# Tuning a minibinder against an Akkermansia recombinase

The target is a tyrosine-type recombinase/integrase from Akkermansia, or possibly one domain of it: MTPLEAATHYAALVKRAGSVAKLGTLVELGRGVAPPDADMSPSLRELASTASTAKAHNSRVTVLSRKTRLGRLERLCPDLVARPCAAITPAMIRDALDTCHAGHPTSWNNLKRELATLFNFAIKRGWIIKNPVDPIDKLPVQEAEIVALTPDQLTALFRACSPPQEIDRTAPVYRRRVAAQDTTDLRLYVALGAFAGIRPWELTRLTWADISLEDGVVSVRAKHSKTGGARHVTIQPVLKAWILACRPHNAGPDDPVINPRDLKTRLFALRTRAGYSPENPWPHDCLRHSFASYSMKAGHDLNQLSHDMGHVGTDLLKTRYLNMRGLTKDSAARYWSLTPEYLATGGETAGHTA

The starting design is a 94-residue minibinder: MFILSDKNIDFKEVTESQLPEEIAKILEKYKGIPIGYVANDLIDDLNKVSKVALLRKDEETGDLTALFDSETGEDKIDDYDGEDEAYILMFFID

In silico complex, binder last:
């Protein structure tokens, strides 16, 4: 008898007895009537196999990902995986989660969710009554450190947008390909990220029709936005200077703003030329974080910033960016003044600003 | 790492020498270049001759993240700016 069959039988017995209290009296009188043996439920391994077959429309990638995650559970917790699913307790699951993914809260939470799905399937099949994962709370996931570039770091990045470097013919093919990259046009990649907060994947989809100097906006269309919203991002004066300096005279409206060819290799070359390496890693999303941080420090309108960044909530902007380490009014003034002219003069003219 | 997957949703790990000649020729073009830097170009070339998926493997946890899947149309390659070196190429054989 499965746990669901036992629960159904119990509910029927309560109904016949007229109340839970009356059934309790009858059960005490019939003490020899045992609930179904938990050992008759399928093992967790068998449950996973049966659930996989029942979801025949999953993509092959989804199937492989599930198989890999459950394979780790099998390797590290074989006694759990062999146990009848009705005999698995929340404590056993918590121990398995810690064994598989201590110190890795995202992976720990992913395995928890997978197990909850399997035990919900077992409930639907009548093999258990209660999901043993339900009492287990998700672990908090620490967000990555938010890093904004200094004006000097951003300057170095713009100067690393350069023609191909000299090629060492004795170097491995990979290094020769990196040295051969022309990163000059990536000046707009850097400027649109740093001065308009446009995400990397949004940048790759921009055309010159999306940039209106007359209206002062960059249009990020809905089909290019991960947040599902269309938006018009304000063109700050520093960004306008970069657009004017970098726009080809013969650019057509359907031409991409950022050359898509070999873009990841060219970005790696750019970062390497700017001094980033495994020992000095490229900070995650730092151009967009810089945009938000220096906008806040310069006192830009918070509602406009929320809109420009794709409707990021104003409370979240304050929490993340209001008191960034190392930003000053002077560094923000330098940041918003980093034009092509400023870089061409070595910054000496701008060095007299507050 | 290379995986073949058929219509029965079986997975077989294979070596490069076990791949069709046209696929192996494409892979040779990118030899010595970490996949994270050439994924768009590599996938574009492979997808002309085969349905393919690209997965990123977290080396510490073993979790897989789909970067590209020609079956579903999922494409997250441009969203990734990390340096992970553990990738899986899955080729669909029907």
């Amino acid at each position: 008898m499965t746990p669901l069959e036992a629960a159904t039988h119990y509910a029927a017995l309560v109904k016949r007895a007229g109340s839970v209290a009356k059934l309790g009296t009858l059960v005490e009188l019939g003490r020899g009537v045992a609930p179904p043996d938990a050992d008759m439920s399928p093992s967790l391994r068998e449950l996973a196999s049966t659930a996989s077959t029942a979801k025949a429309h999953n993509s092959r990638v989804t199937v492989l990902s599930r198989k890999t995650r459950l394979g780790r559970l099998e390797r590290l917790c074989p006694d759990l995986v062999a146990r009848p699913c009705a005999a698995i307790t929340p404590a056993m699951i918590r121990d398995a989660l810690d064994t598989c993914h201590a110190g890795h809260p995202t992976s720990w939470n992913n395995l928890k969710r997978e197990l909850a799905t399997l035990f919900n399937f077992a409930i639907k099949r009548g093999w258990i009554i209660k999901n043993p994962v339900d009492p287990i709370d998700k672990l908090p996931v620490q967000e990555a450190e938010i890093v904004a570039l200094t004006p000097d770091q951003l300057t170095a990045l713009f100067r690393a947008c350069s023609p191909p470097q000299e090629i060492d013919r004795t170097a491995p093919v990979y290094r020769r390909r990196v040295a051969a990259q022309d990163t000059t046009d990536l000046r707009l990649y850097v400027a649109l990220g740093a001065f308009a907060g446009i995400r990397p994947w949004e940048l790759t989809r921009l055309t010159w029709a999306d940039i209106s100097l007359e209206d002062g906006v960059v249009s990020v269309r809905a089909k290019h936005s991960k947040t599902g919203g269309a938006r018009h991002v304000t063109i700050q004066p520093v960004l306008k200077a970069w657009i004017l300096a970098c726009r080809p005279h013969n650019a057509g409206p359907d031409d991409p703003v950022i050359n898509p060819r070999d873009l990841k290799t060219r970005l790696f070359a750019l970062r390497t030329r700017a001094g980033y390496s495994p020992e000095n890693p490229w900070p995650h999303d730092c151009l967009r974080h810089s945009f938000a941080s220096y906008s806040m420090k310069a006192g830009h309108d918070l509602n406009q910033l929320s809109h420009d960044m794709g409707h990021v909530g104003t409370d979240l902007l304050k929490t993340r960016y209001l008191n960034m380490r190392g930003l000053t009014k002077d560094s923000a003034a330098r940041y918003w003044s980093l034009t092509p002219e400023y870089l061409a003069t070595g910054g000496e003219t701008a060095g007299h600003t507050a | 790492m290379f995986i073949l997957s058929d219509k029965n949703i079986d997975f077989k790990e294979v070596t490069e020498s076990q791949l069709p000649e046209e696929i192996a020729k494409i892979l040779e073009k990118y030899k010595g270049i970490p996949i994270g830097y050439v994924a768009n170009d590599l996938i574009d070339d492979l997808n002309k001759v085969s349905k393919v998926a690209l997965l990123r493997k977290d080396e510490e946890t073993g979790d897989l993240t789909a970067l590209f899947d020609s079956e579903t149309g999922e494409d997250k390659i441009d969203d990734y700016d990390g340096e992970d070196e553990a990738y899986i190429l899955m080729f669909f054989i029907d």

The target site includes a helix running through Arg60, Val63 and Leu64, a polar patch around Arg69, His104 and Ser107, and a surface formed by Tyr174, Arg177, Lys264 and Phe268.

All structures and outcomes here are computed, not measured, with each effect judged by comparing predicted interfaces. Each step changes binder residues in the working design, the best so far, and only improvements are carried forward.

## Step 1: Gly36 to Leu, Asp81 to Glu

Helical Gly36 grazes target Lys264, and loop residue Asp81 brushes target Arg271 and Trp282. What do longer side chains do?

Prediction: The ranking holds about level. Glu81 hydrogen-bonds to target Trp282 and the Asp285 backbone, while Leu36 finds no lasting partner.

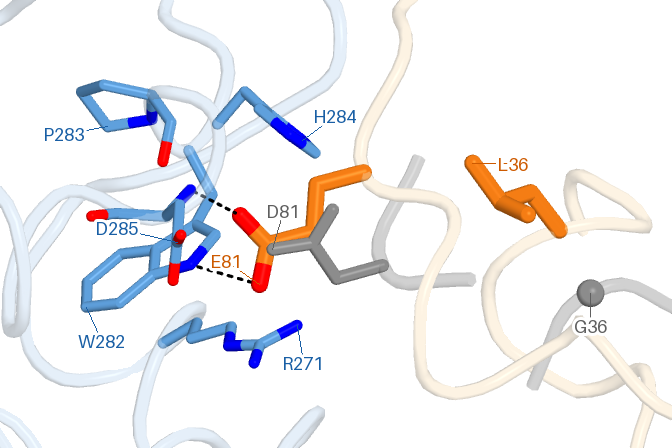
Gly36 to Leu and Asp81 to Glu with target Trp282 and Asp285, showing old side chains in gray, new ones in orange and target residues in blue. Each close-up shows one of several predicted models, with close polar atoms joined by dashes; only those that persist from model to model count as bonds in the text.

## Step 2: Ile9 to Lys

Strand residue Ile9 rests against target Arg60 and Val63. How does lysine compare?

Prediction: Expected affinity is essentially unchanged. Lys9 still meets target Arg60, and its hydrogen bonds to the target backbone at Ala56 and Asn58 may offset the lost nonpolar contact.

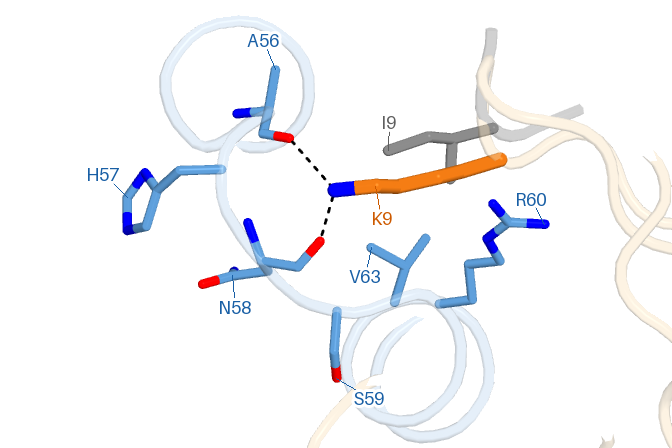
Ile9 to Lys beside target Ala56, Asn58, Arg60 and Val63.

## Step 3: Asp63 to Tyr, Glu71 to Leu

Strand residue Asp63 forms a salt bridge with target Arg69 and hydrogen-bonds to Ser107 and Asn110. Loop residue Glu71 pairs with target Arg60. What happens without these charges?

Prediction: The design ranks far worse and cannot be placed reliably. Losing acid-arginine pairs is a plausible cause, though neither change is isolated.

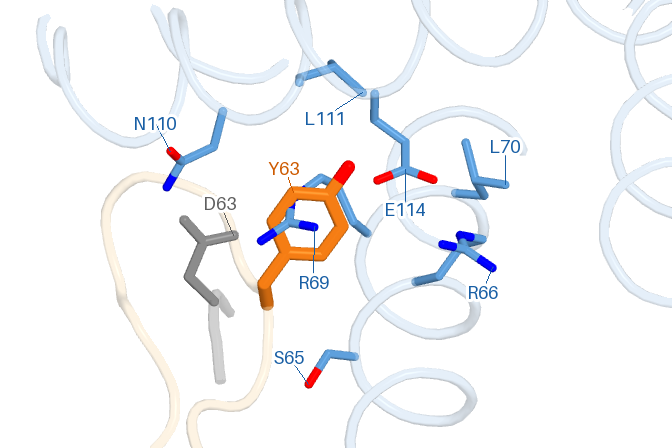
Asp63 to Tyr, overlaid on the earlier pose, near target Arg69 and Asn110.

## Step 4: Ile33 to Glu, Gly62 to Glu, Asp63 to Glu

Loop residue Ile33 touches target Arg177, strand residue Gly62 skims target Thr68, and Asp63 pairs with target Arg69. How do glutamates fare?

Prediction: Computed affinity rises, and all three changes enter the working design. Glu33 forms a salt bridge with target Arg177, Glu62 with Arg72 and Arg75, and Glu63 with Arg69. Better charge matching probably explains the joint gain.

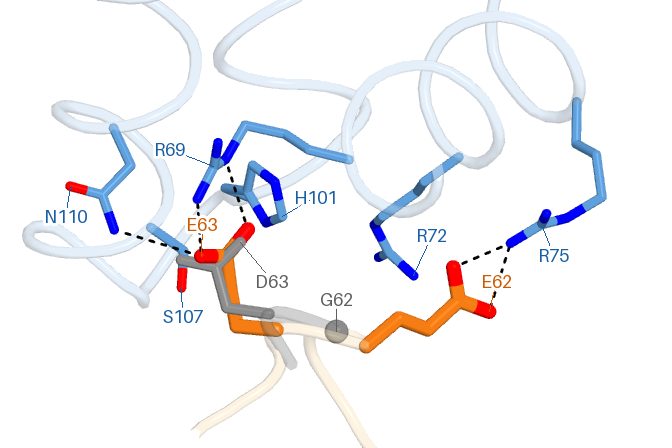
Gly62 to Glu and Asp63 to Glu among target Arg69, Arg72 and Arg75.

## Step 5: Tyr37 to Trp, Asp44 to Met

On the binder's second helix, Tyr37 lies against target Phe268, while Asp44 has no regular partner. What comes of added bulk?

Prediction: Binding is far less likely, by the model, and no dependable pose emerges. Tryptophan may be too large here, but Met44 could also contribute.

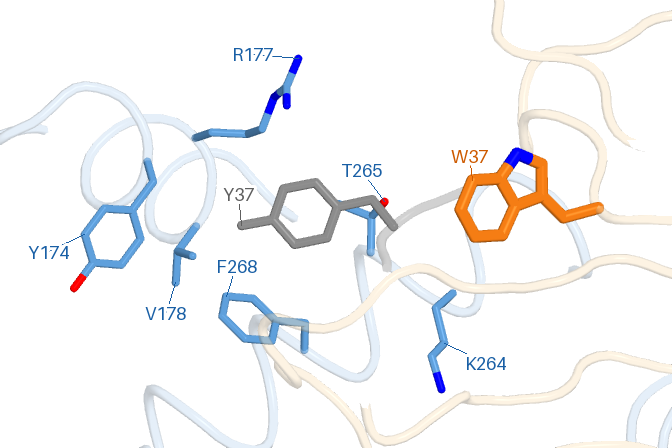
Tyr37 to Trp, overlaid on the earlier pose, near target Tyr174 and Phe268.

## Step 6: Phe11 to Leu

Strand residue Phe11 covers target Arg60, Val63 and Leu64. How does a smaller hydrophobic residue do?

Prediction: The variant is predicted to bind more weakly. The binder shifts and Leu11 makes no sustained contact, suggesting that the ring's reach matters.

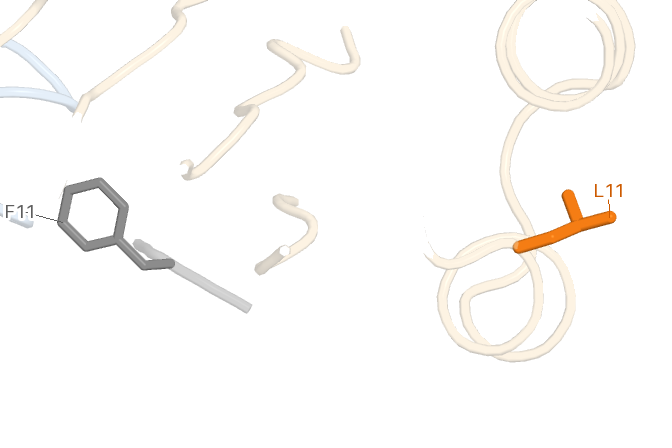
Phe11 to Leu, with the old binder overlaid on the new pose and no target residue close enough to draw.

## Step 7: Phe11 to Ile, Ala53 to Glu, Asp75 to Phe

Phe11 sits on the target's Arg60 helix, while strand residues Ala53 and Asp75 only graze target Val61 and Lys223, respectively. What does this combination do?

Prediction: There is a large predicted loss. In a shifted pose, Ile11 keeps target Val63 and Leu64 but loses Arg60, Glu53 meets Val61, and Phe75 has no stable partner. The missing ring and a charge against valine may both cost something.

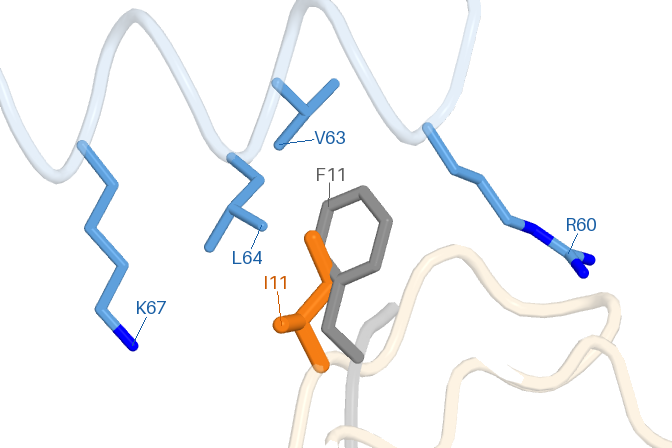
Phe11 to Ile beside target Arg60, Val63 and Leu64.

## Step 8: Asp6 to Arg, Phe11 to Leu, Glu63 to Ile

Strand residue Asp6 hydrogen-bonds through its backbone to target Arg60, which Phe11 also touches. Glu63 engages target Arg69, Ser107 and Asn110. How does the interface respond?

Prediction: Modelled affinity falls sharply, leaving the pose uncertain. Leu11 already ranks worse alone; Arg6 may add repulsion from target Arg60, and Ile63 cannot form a salt bridge.

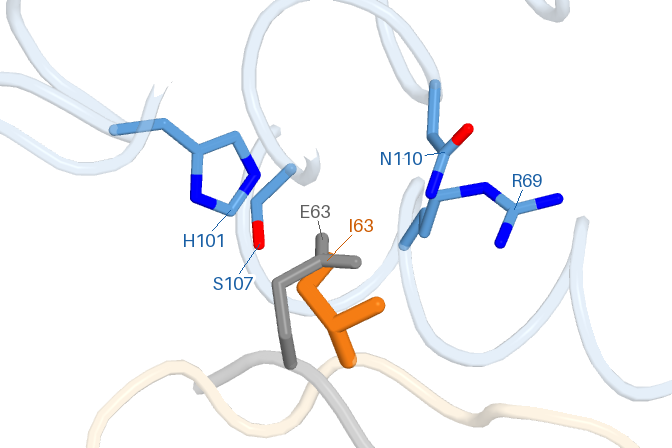
Glu63 to Ile with target Arg69, Ser107 and Asn110.

## Step 9: Glu60 to Asn, Glu62 to Asp

Loop residue Glu60 hydrogen-bonds to target His104, and Glu62 pairs with target Arg72 and Arg75. Does shortening them matter?

Prediction: The design ranks about the same. Asn60 loses the histidine contact, but Asp62 keeps its salt bridges, so charge seems more important than length at 62.

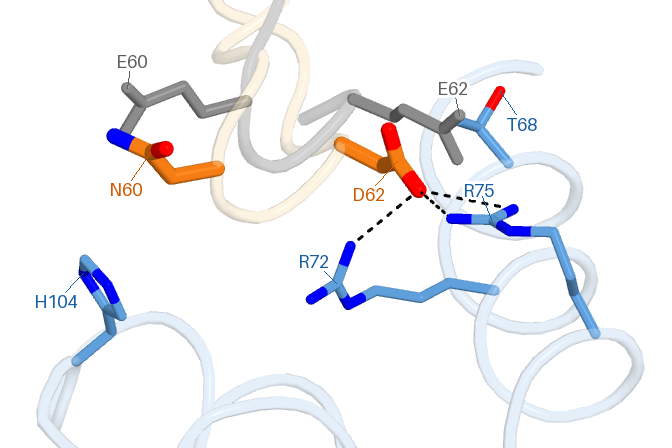
Glu60 to Asn and Glu62 to Asp near target Arg72, Arg75 and His104.

## Step 10: Thr61 to Asp, Asp94 to Trp

Loop residue Thr61 touches target His104 and Ser107, and terminal Asp94 pairs with target Arg60. What follows from adding one acid and removing another?

Prediction: Computed affinity hardly moves. Asp61 hydrogen-bonds to target His101 and Ser107, while Trp94 has no lasting contact. The effects may be small or may cancel.

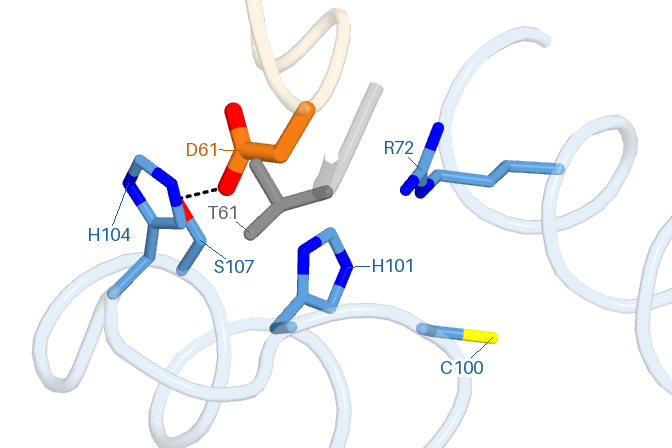
Thr61 to Asp beside target His101, His104 and Ser107.

## Step 11: Asp6 to Tyr, Glu62 to Phe

The Asp6 backbone meets target Arg60, and Glu62 engages target Arg72 and Arg75. How do aromatic rings compare?

Prediction: The variant ranks far worse, with no trustworthy placement. Losing the Glu62 salt bridges may contribute, but the starting design manages with glycine there, so bulk or Tyr6 probably matters too.

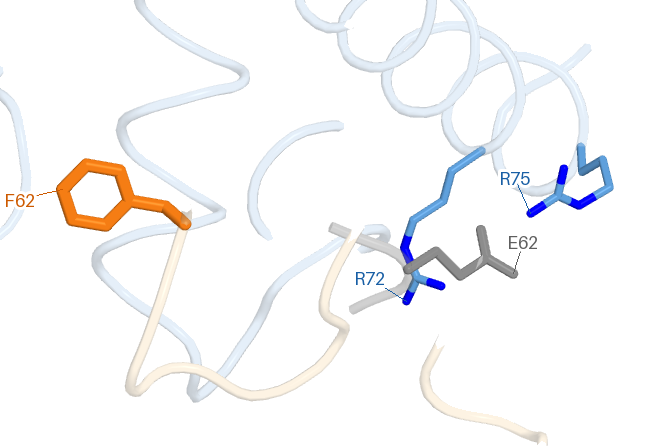
Glu62 to Phe, overlaid on the earlier pose, near target Arg72 and Arg75.

## Step 12: Asp41 to Leu, Ile88 to Val

Asp41, on the second helix, sits near the similarly charged target Asp262. Strand residue Ile88 has no regular target contact. What do leucine and valine bring?

Prediction: The design is predicted to bind more tightly, and both changes are kept. The pose shifts, with Leu41 nestling among target Tyr174, Arg177, Val178, Thr265 and Phe268. Trading repulsion for nonpolar packing is the likely reason, though Val88 is not tested separately.

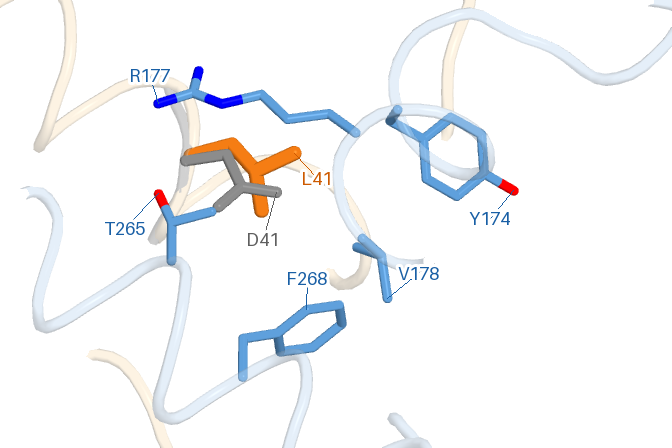
Asp41 to Leu near target Tyr174, Thr265 and Phe268, with the old binder overlaid on the new pose.

## Step 13: Lys29 to Asp

Lys29, on the first helix, now touches target Val173 and lies near target Arg177. What does reversing its charge do?

Prediction: The result is a predicted gain, and Asp29 joins the working design. It still touches target Val173 and forms no salt bridge, so relief of repulsion probably helps. Elsewhere, binder Asn40 gains a hydrogen bond to target Lys264.

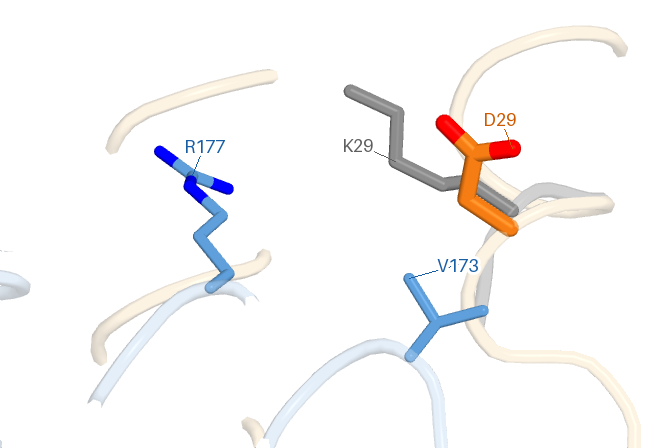
Lys29 to Asp beside target Val173 and Arg177.

## Step 14: Tyr30 to Gln, Tyr80 to Gln

Helical Tyr30 leans on target Tyr174 and hydrogen-bonds to Arg177. Loop residue Tyr80 contacts target Phe268, Ser277 and Pro278. How does glutamine fare at both?

Prediction: Expected affinity drops steeply, and the model settles on no clear pose. Glutamine probably cannot replace the broad packing surface of one or both rings.

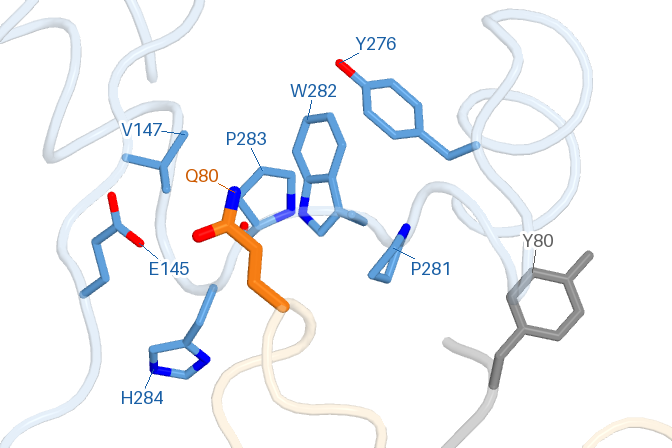
Tyr80 to Gln, overlaid on the earlier pose, near target Tyr276 and Trp282.

## Step 15: Leu41 to Ile, Asp44 to Ser

Leu41 contacts target Tyr174, Thr265 and Phe268. Asp44 now hydrogen-bonds to target Lys264 and Thr265, close to the acidic Asp262. Which way does the ranking go?

Prediction: The design ranks worse. Ile41 keeps the same partners, but Ser44 scarcely reaches the target. Lost hydrogen bonds may outweigh any relief of repulsion, although isoleucine's different branching could also matter.

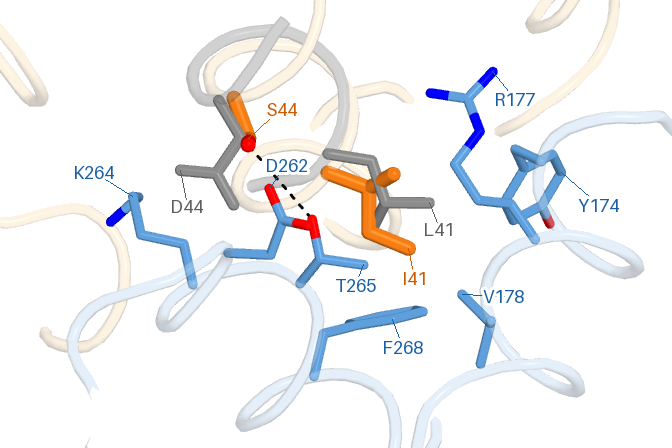
Leu41 to Ile and Asp44 to Ser with target Tyr174, Lys264, Thr265 and Phe268.

## Step 16: Asn40 to Gln, Ala53 to Leu, Leu55 to Lys

Helical Asn40 hydrogen-bonds to target Lys264. Strand residue Leu55 rests on target Val61, which Ala53 just brushes. What happens when all three change?

Prediction: By the model, binding becomes far less likely, and the pose is unresolved. Charge or crowding beside target Val61 is one possibility, but there are no reliable contacts to explain the result.

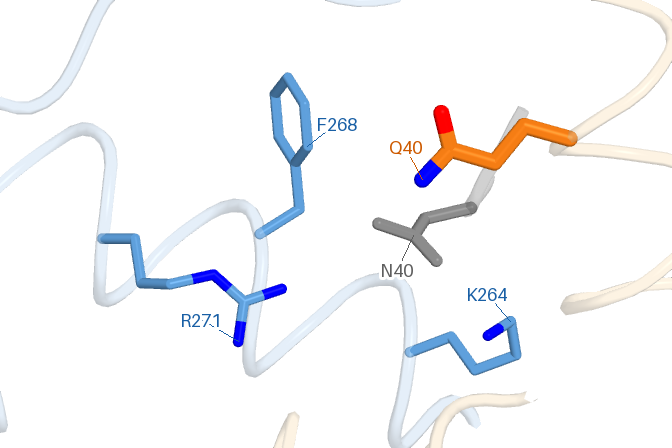
Asn40 to Gln, overlaid on the earlier pose, near target Lys264, Phe268 and Arg271.

## What this target wants from a binder

The best design comes from step 13 and ranks far better than the start. It carries Lys29 to Asp, Ile33 to Glu, Asp41 to Leu, Gly62 to Glu, Asp63 to Glu and Ile88 to Val.

Its sequence is: MFILSDKNIDFKEVTESQLPEEIAKILEDYKGEPIGYVANLLIDDLNKVSKVALLRKDEETEELTALFDSETGEDKIDDYDGEDEAYVLMFFID

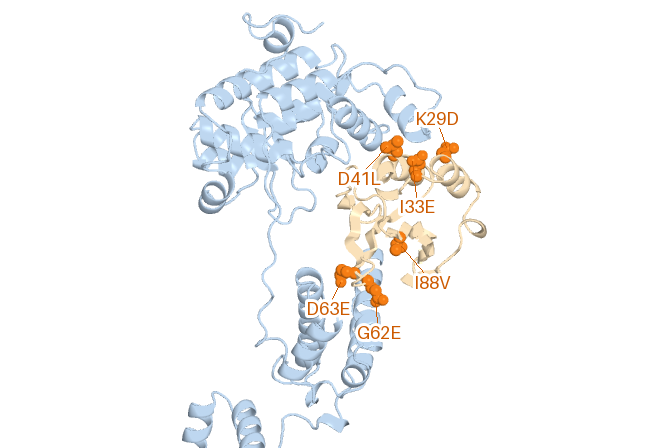
The final complex, with the target pale blue, the binder pale orange and side chains that differ from the start as orange spheres.

The predictions favor acids at binder positions 62 and 63, facing target Arg69, Arg72 and Arg75, and aspartate over lysine at 29, near target Arg177. They also favor phenylalanine at 11, against target Arg60, Val63 and Leu64.

Combined changes give less direct support for leucine at binder position 41 and tyrosines at 30 and 80, around target Tyr174 and Phe268. The same goes for keeping Tyr37, the hydrogen bonds of Asp44 and the nonpolar Leu55. Binder positions 9, 36, 60, 61, 81 and 94 tolerate the replacements tried.

The predictions argue against shrinking the binder's aromatic contacts or replacing its arginine-facing acids with hydrophobic residues. New hydrogen bonds alone do not guarantee a predicted gain: the designs that rank better all improve the match of charges across the interface.